# Mutations in a minibinder against a type I restriction modification specificity protein

The target was a bacterial type I restriction modification DNA specificity domain-containing protein.

Target sequence: MKEKFLRELADIQTGPFGSQLHKEDYVADGTPIVTVEHLGNKMFSEQNLPRVSNTDKNRLKKYVLKQGDIVFSRVGSVDRCSYVDQKHDGWMFSGRCLRVRPTSEIDSEYLYYYFCLEETKQFVRNIAVGATMPSINTKLLGEVVVTFPELEQQKRISGILSAIDSKIEVNQKINDNLAA

Starting minibinder: DKELIEEIYKYQFPLKIHGQRIDSHKEIIKKTGGQKAKHTRNDVAEFEVLFKKFEVKLAELLVEAQ

Folding the sequences together gives this model.
């Protein structure tokens, strides 16, 4: 078992500042951009999903998501996160989010499930700044200690859990349809 | 033994997630209730089966480690 700081295992990036992308810039047809209300489940929830023009996406390429990224809320429920699968590759994330992009040493799905552990969630909540509206930044999230086995075992663990989550996602969609 | 410790971890990690899933889904059932919670109750039943399976395997490995 190895232990490293998250900053040693991943590139952590804040979303675009308000001066770089305004709410008025959103378009009806374009690239989806996730924000804090879309986080929490493994896959992004997609209700009322804002979109960015191709022009703004090209200008803001730094904020384009890749498969294997993990997206965190940086404000409020700072422990809420979601995983970027192949379906969501090429989407964007808002300035209310942090993107965690793992290196080759850590399996991205394993890292996602590590952040799902309640002890990890409590640590993230405890390092947040502000009593009324908690916030976290790249430095603070980078201080999270990650414990991990060899890459092969990481993939075995994430494989077990991802198979189950695929089934949960199907059941969640059925429940949402019944509630609607 | 490093290999045995990693094998134990392979079951311990999913057990924690399964237990958390069971607890959170039971809270949803409590708050939602009735027919709206049907699929959530089905998920809990599956998580409990998986939890027990992994719990048994972990117990076997812990005896082996002694």
């Amino acid at each position: 078992m190895k232990e490293k700081f998250l900053r040693e295992l991943a590139d952590i990036q804040t979303g675009p500042f308000g001066s770089q992308l305004h709410k008025e810039d959103y378009v009806a047809d374009g690239t989806p951009i996730v924000t804090v209300e879309h986080l929490g489940n493994k896959m992004f929830s997609e209700q009322n999903l804002p979109r960015v023009s191709n022009t703004d996406k090209n200008r803001l390429k730094k904020y384009v998501l890749k498969q294997g990224d993990i997206v965190f809320s940086r404000v409020g429920s700072v422990d809420r996160c979601s995983y970027v699968d192949q379906k969501h590759d090429g989407w964007m994330f808002s300035g209310r989010c942090l993107r965690v992009r793992p290196t080759s040493e850590i399996d991205s799905e394993y890292l996602y499930y590590y952040f799902c552990l309640e002890e990890t969630k409590q640590f993230v909540r405890n390092i947040a700044v502000g009593a009324t509206m908690p916030s976290i930044n790249t430095k603070l999230l980078g201080e999270v200690v990650v414990t991990f086995p060899e890459l092969e075992q990481q993939k075995r663990i994430s494989g077990i859990l991802s198979a189950i989550d695929s089934k949960i996602e199907v059941n969640q969609k059925i429940n949402d349809n019944l509630a609607a | 033994d490093k290999e045995l410790i990693e094998e134990i971890y392979k079951y311990q990690f999913p057990l924690k997630i399964h237990g958390q899933r069971i607890d959170s889904h039971k809270e949803i059932i409590k708050k939602t209730g009735g027919q709206k919670a049907k699929h959530t109750r089905n998920d809990v039943a599956e998580f409990e089966v998986l939890f027990k399976k992994f719990e048994v395997k972990l117990a076997e490995l812990l005896v082996e480690a002694q």

All structures and binding outcomes were predictions from a modelled interface, not measurements.

## Trial 1: E46S

E46S was predicted to bind worse than the parent (the best design so far, here the starting sequence). In binder helix 2, Glu46 had rested against target Lys167 and formed a salt bridge with it. The short, uncharged serine kept no steady target contact, which probably explained the loss.

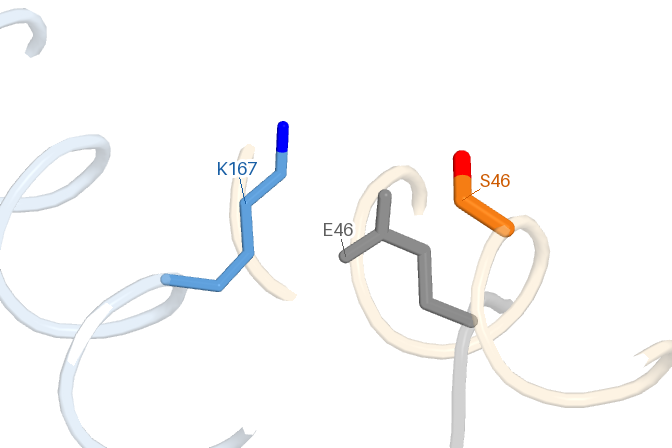
E46S beside target Lys167, with the old side chain in gray, the new one in orange and the target in blue. Here and below, any dashes link polar atoms that lie close in one sampled model; some don't hold up in repeat predictions, and the text doesn't count them.

## Trial 2: H18N

H18N was flagged as probably binding far more loosely than the parent. His18, in binder helix 1, had only grazed target Leu161 and Ile164, yet the variant could not be placed reliably on the target. Asparagine may have been too small and polar for this hydrophobic patch, although such light contacts did not explain the size of the effect.

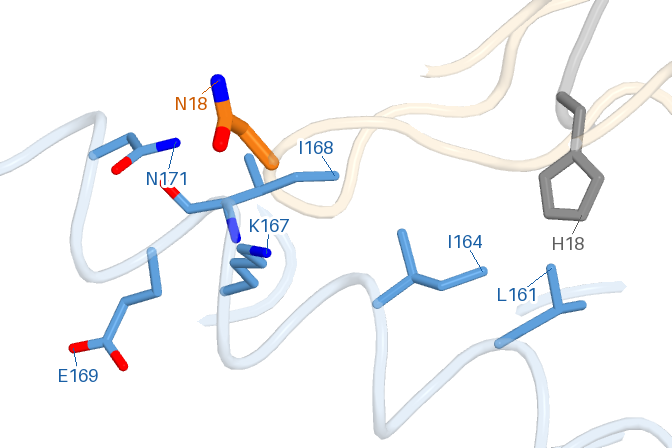
H18N laid onto the parent's pose, near target Leu161, Ile164, Lys167 and Ile168.

## Trial 3: H25L

As for H25L, the binder ended up with far better predicted binding. His25, in binder helix 1, had made no steady target contact, whereas leucine packed against target Ile168, plausibly shielding that nonpolar side chain from water. Elsewhere, binder Ile17 gained packing with target Tyr113 and binder Arg21 with target Asp165, while binder Gln20 lost a hydrogen bond and binder Leu50 loosened against target Ile164. This variant became the parent.

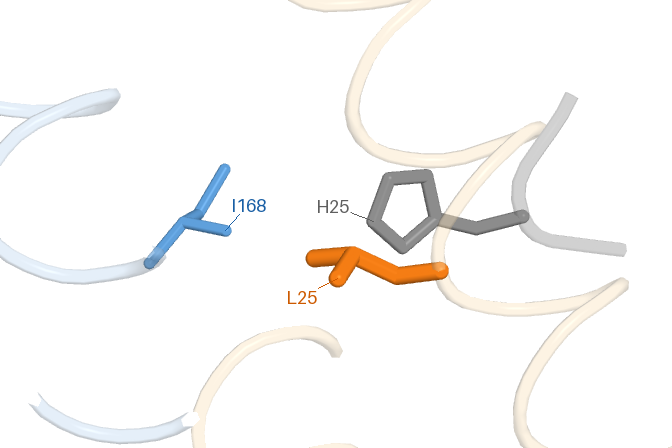
H25L beside target Ile168.

## Trial 4: L50I

Predicted binding held steady with L50I, and the parent was retained. Leu50, in binder helix 2, had only brushed target Ile164, and isoleucine made no lasting contact. There was apparently little to lose from this exchange of similar hydrophobic residues.

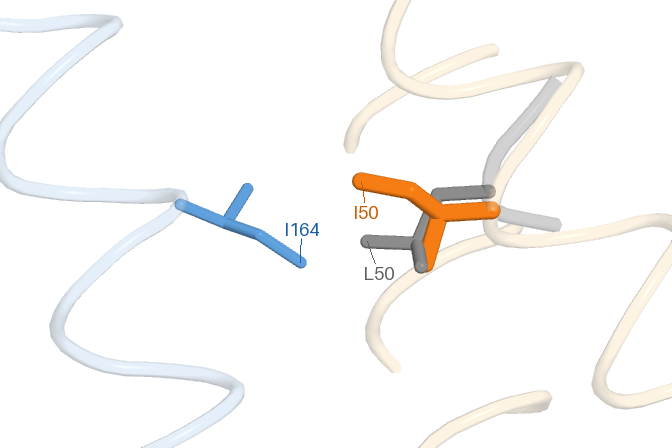
L50I near target Ile164.

## Trial 5: H39N

With H39N in place, the binder appeared to match the parent in the model. His39, in binder helix 2, had lain against target Asn171, Ile174 and Asn175. Asparagine gave up that packing but hydrogen-bonded to Asn175, while binder Gln35 and Lys36 gained contacts with target Leu178 and Asn175, respectively. These changes may have offset one another, and the mutation was not kept.

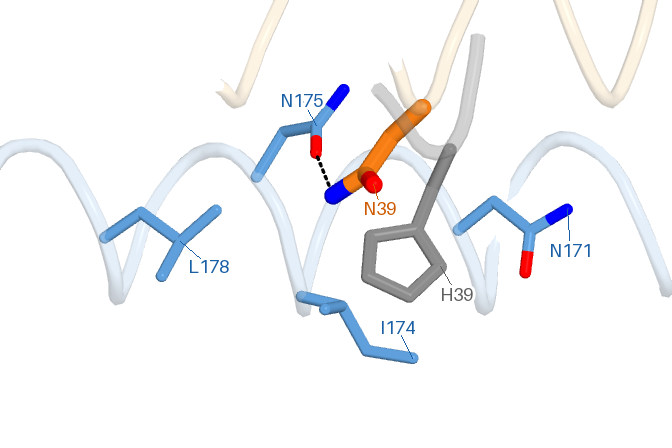
H39N with target Asn171, Ile174, Asn175 and Leu178.

## Trial 6: I28S

The model indicated that I28S left the interface about as strong as before. Ile28, in binder helix 1, had made only glancing contact with target Gln172, and serine made no steady contact, suggesting a peripheral position. The parent stayed the same.

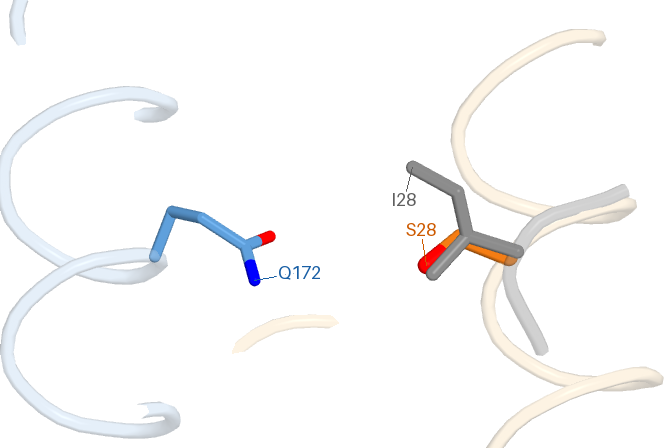
I28S near target Gln172.

## Trial 7: F13I

F13I was a large loss for predicted binding. Phe13, in binder helix 1, had nestled among target Tyr110, Tyr113, Tyr114, Leu117, Ile157 and Leu161. With isoleucine, no dependable binding arrangement emerged. Although hydrophobic, isoleucine is shorter and branches close to the backbone, so it probably filled this pocket poorly.

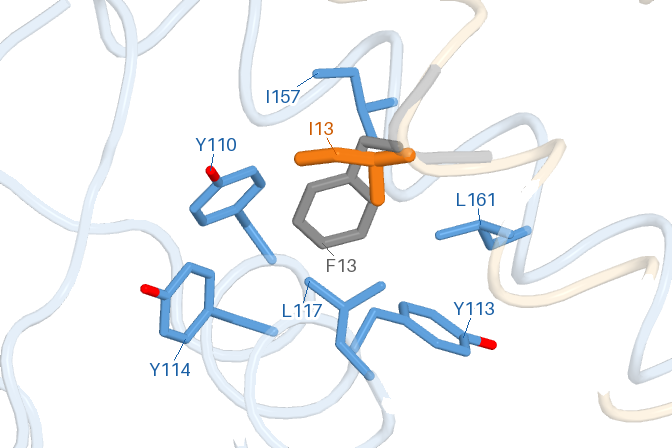
F13I among target Tyr110, Tyr113, Tyr114, Leu117, Ile157 and Leu161.

## Trial 8: F13Y

F13Y was marked as likely to bind far more weakly than the parent. The pocket contacts of binder Phe13 gave way to an uncertain placement of the binder. Tyrosine adds only a hydroxyl, which suggested that the pocket lacked either room or a hydrogen-bond partner for a polar tip.

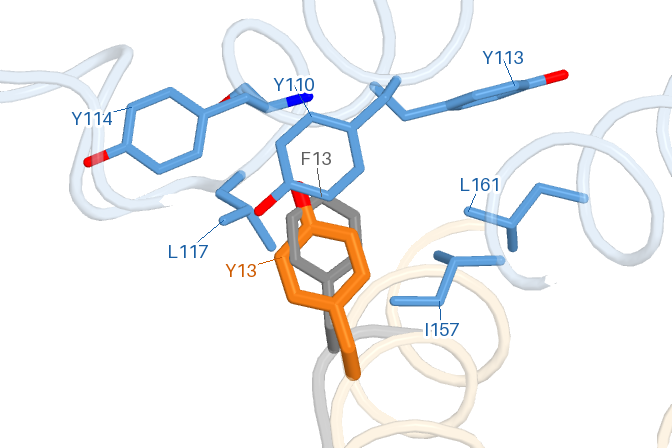
F13Y among target Tyr110, Tyr113, Tyr114, Leu117, Ile157 and Leu161.

## Trial 9: D43Q

As for D43Q, computed binding ended up worse than the parent's. Asp43, in binder helix 2, had both touched and hydrogen-bonded to target Asn171. Glutamine kept the contact but lost the bond, perhaps because its longer side chain misplaced the polar group. Binder Leu25 also lost its packing against target Ile168.

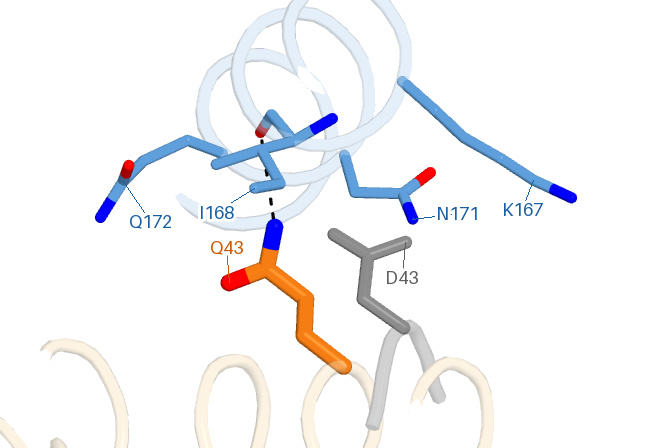
D43Q with target Lys167, Ile168, Asn171 and Gln172.

## Trial 10: F47V

Predicted binding deteriorated sharply with F47V. Phe47, in binder helix 2, had spanned target Ile164, Lys167 and Ile168, whereas valine reached only Ile164. Binder His39 also lost packing with target Asn171 and Ile174. Valine was probably too small to cover this stretch of target helix, and the H25L design remained the parent.

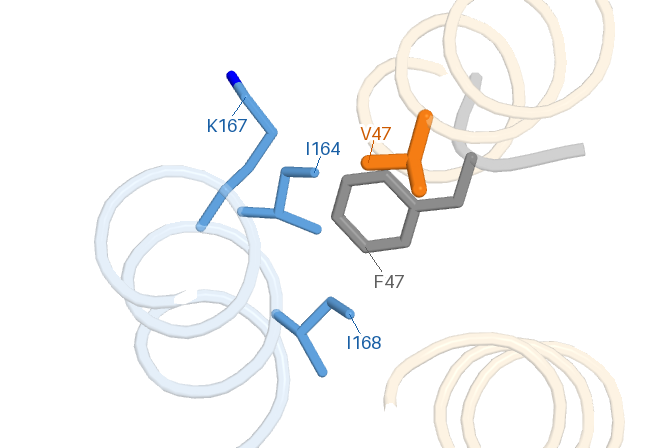
F47V beside target Ile164, Lys167 and Ile168.

## Trial 11: H18L

With H18L in place, the binder was predicted to outbind the parent. Both histidine and leucine at this helix 1 position packed against target Ile164, but binder Leu50 now did so too, and binder Glu46 gained packing with target Lys167. Together with the asparagine result, this suggested that a nonpolar side chain suited the surface around target Ile164. H18L was carried forward alongside H25L.

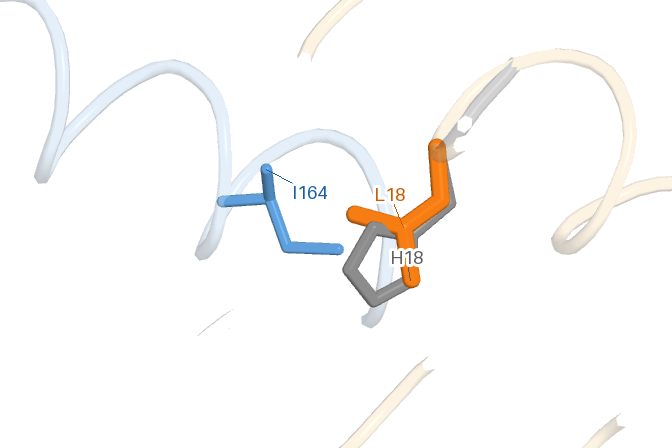
H18L beside target Ile164.

## Trial 12: P14L

According to the model, P14L strengthened the interface. Binder Pro14 had contacted only target Ile157 in the parent, while leucine also reached Ile160 and Leu161. Nearby, binder Glu6 gained a hydrogen bond to the backbone of target Glu150 and binder Glu7 one to target Gln153, though binder Phe54 lost its packing with target Ile160. Wider hydrophobic coverage probably helped, as may the removal of a helix-distorting proline from helix 1. The parent became P14L+H18L+H25L.

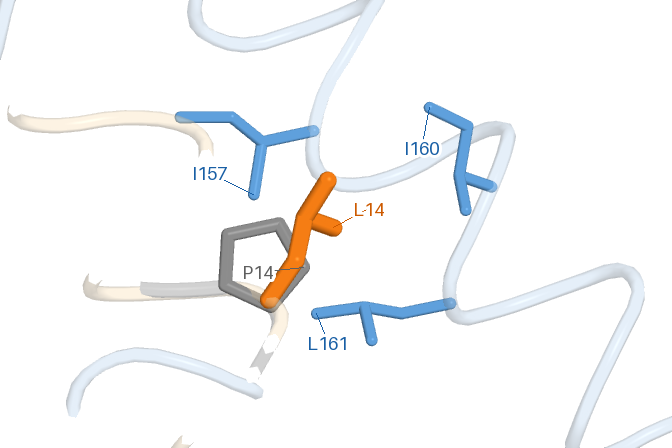
P14L with target Ile157, Ile160 and Leu161.

## Trial 13: F13M

F13M was neutral for predicted binding and was not adopted. Methionine preserved the pocket contacts of binder Phe13 except that with target Leu161. Being long, flexible and nonpolar, it presumably adapted where isoleucine and tyrosine had not, although those were tried in an earlier parent.

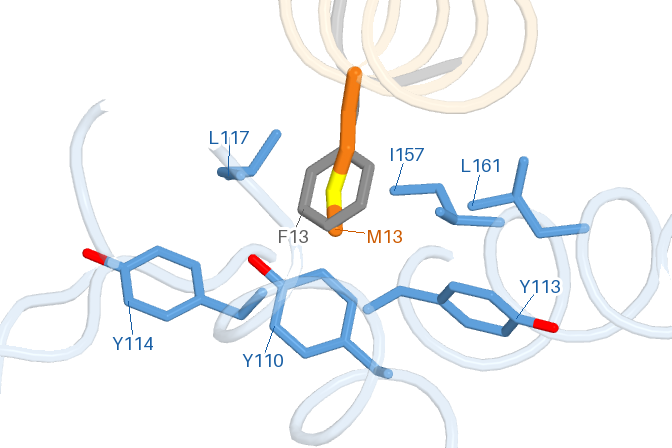
F13M among target Tyr110, Tyr113, Tyr114, Leu117, Ile157 and Leu161.

## Trial 14: I17L

I17L was flagged as probably indistinguishable from the parent in modelled binding. At this binder helix 1 position, both residues lay against target Tyr113, Cys116, Leu117 and Leu161. The site seemed to accept either branching pattern, and isoleucine was retained.

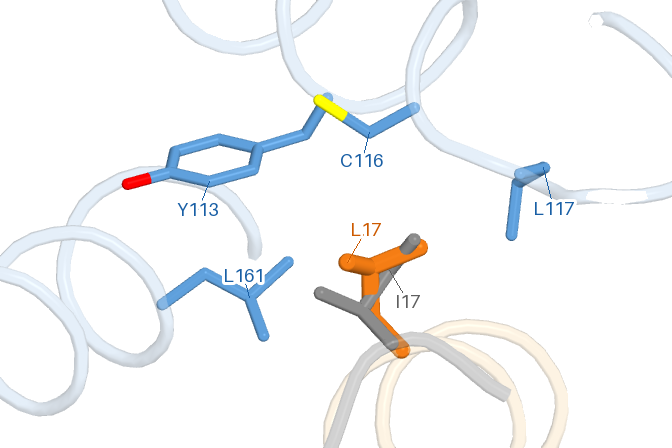
I17L with target Tyr113, Cys116, Leu117 and Leu161.

## Trial 15: F47Y

As for F47Y, the binder was expected to bind about as well as before, so the parent stood. Tyrosine kept the packing of binder Phe47 with target Ile164 and Ile168, lost that with Lys167, and added a hydrogen bond to the Ile164 backbone. Set against valine, this suggested that a large ring mattered more than the presence of a hydroxyl.

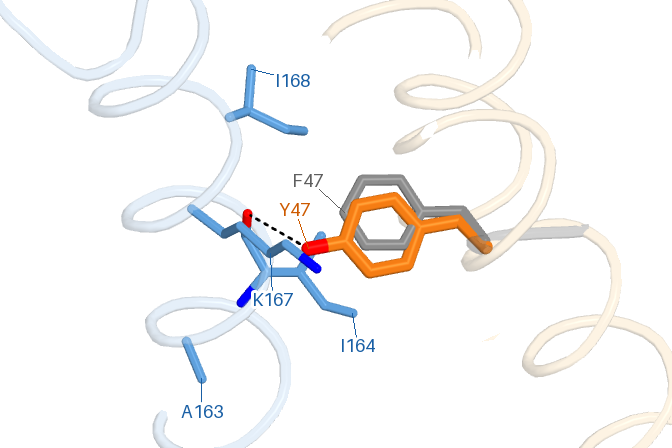
F47Y beside target Ala163, Ile164, Lys167 and Ile168.

## Final design

The best design was P14L+H18L+H25L. It had a confidently modelled interface and was predicted to bind far better than the starting minibinder.

Final sequence: DKELIEEIYKYQFLLKILGQRIDSLKEIIKKTGGQKAKHTRNDVAEFEVLFKKFEVKLAELLVEAQ

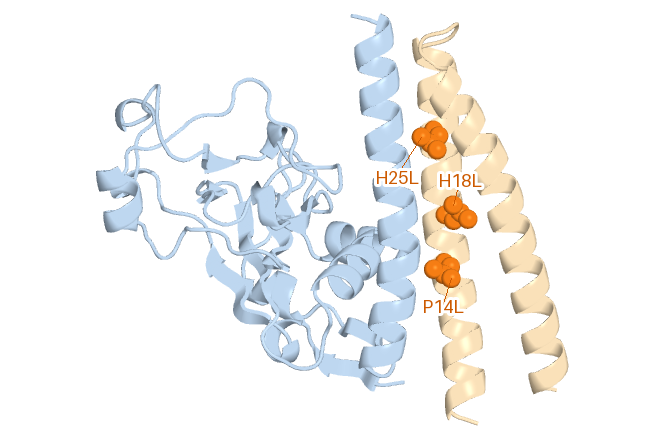
The final complex, with the target in pale blue, the binder in pale orange and the side chains changed by P14L+H18L+H25L as orange spheres.

## What the predictions favored

The predictions favored a hydrophobic face along binder helix 1. Position 13 suited phenylalanine or methionine in the target's tyrosine-lined pocket, and position 17 took isoleucine or leucine. Leucines at 14, 18 and 25 followed the nonpolar stripe from target Ile157 to Ile168. On binder helix 2, phenylalanine or tyrosine at 47 covered target Ile164 and Ile168. Beside this core, binder Asp43 supplied a hydrogen bond to target Asn171, and binder Glu46 a salt bridge to target Lys167.

Binder positions 28, 39 and 50 each tolerated the one substitution tried. The predictions argued against isoleucine or tyrosine at 13, proline at 14, histidine or asparagine at 18, histidine at 25, glutamine at 43, serine at 46 and valine at 47.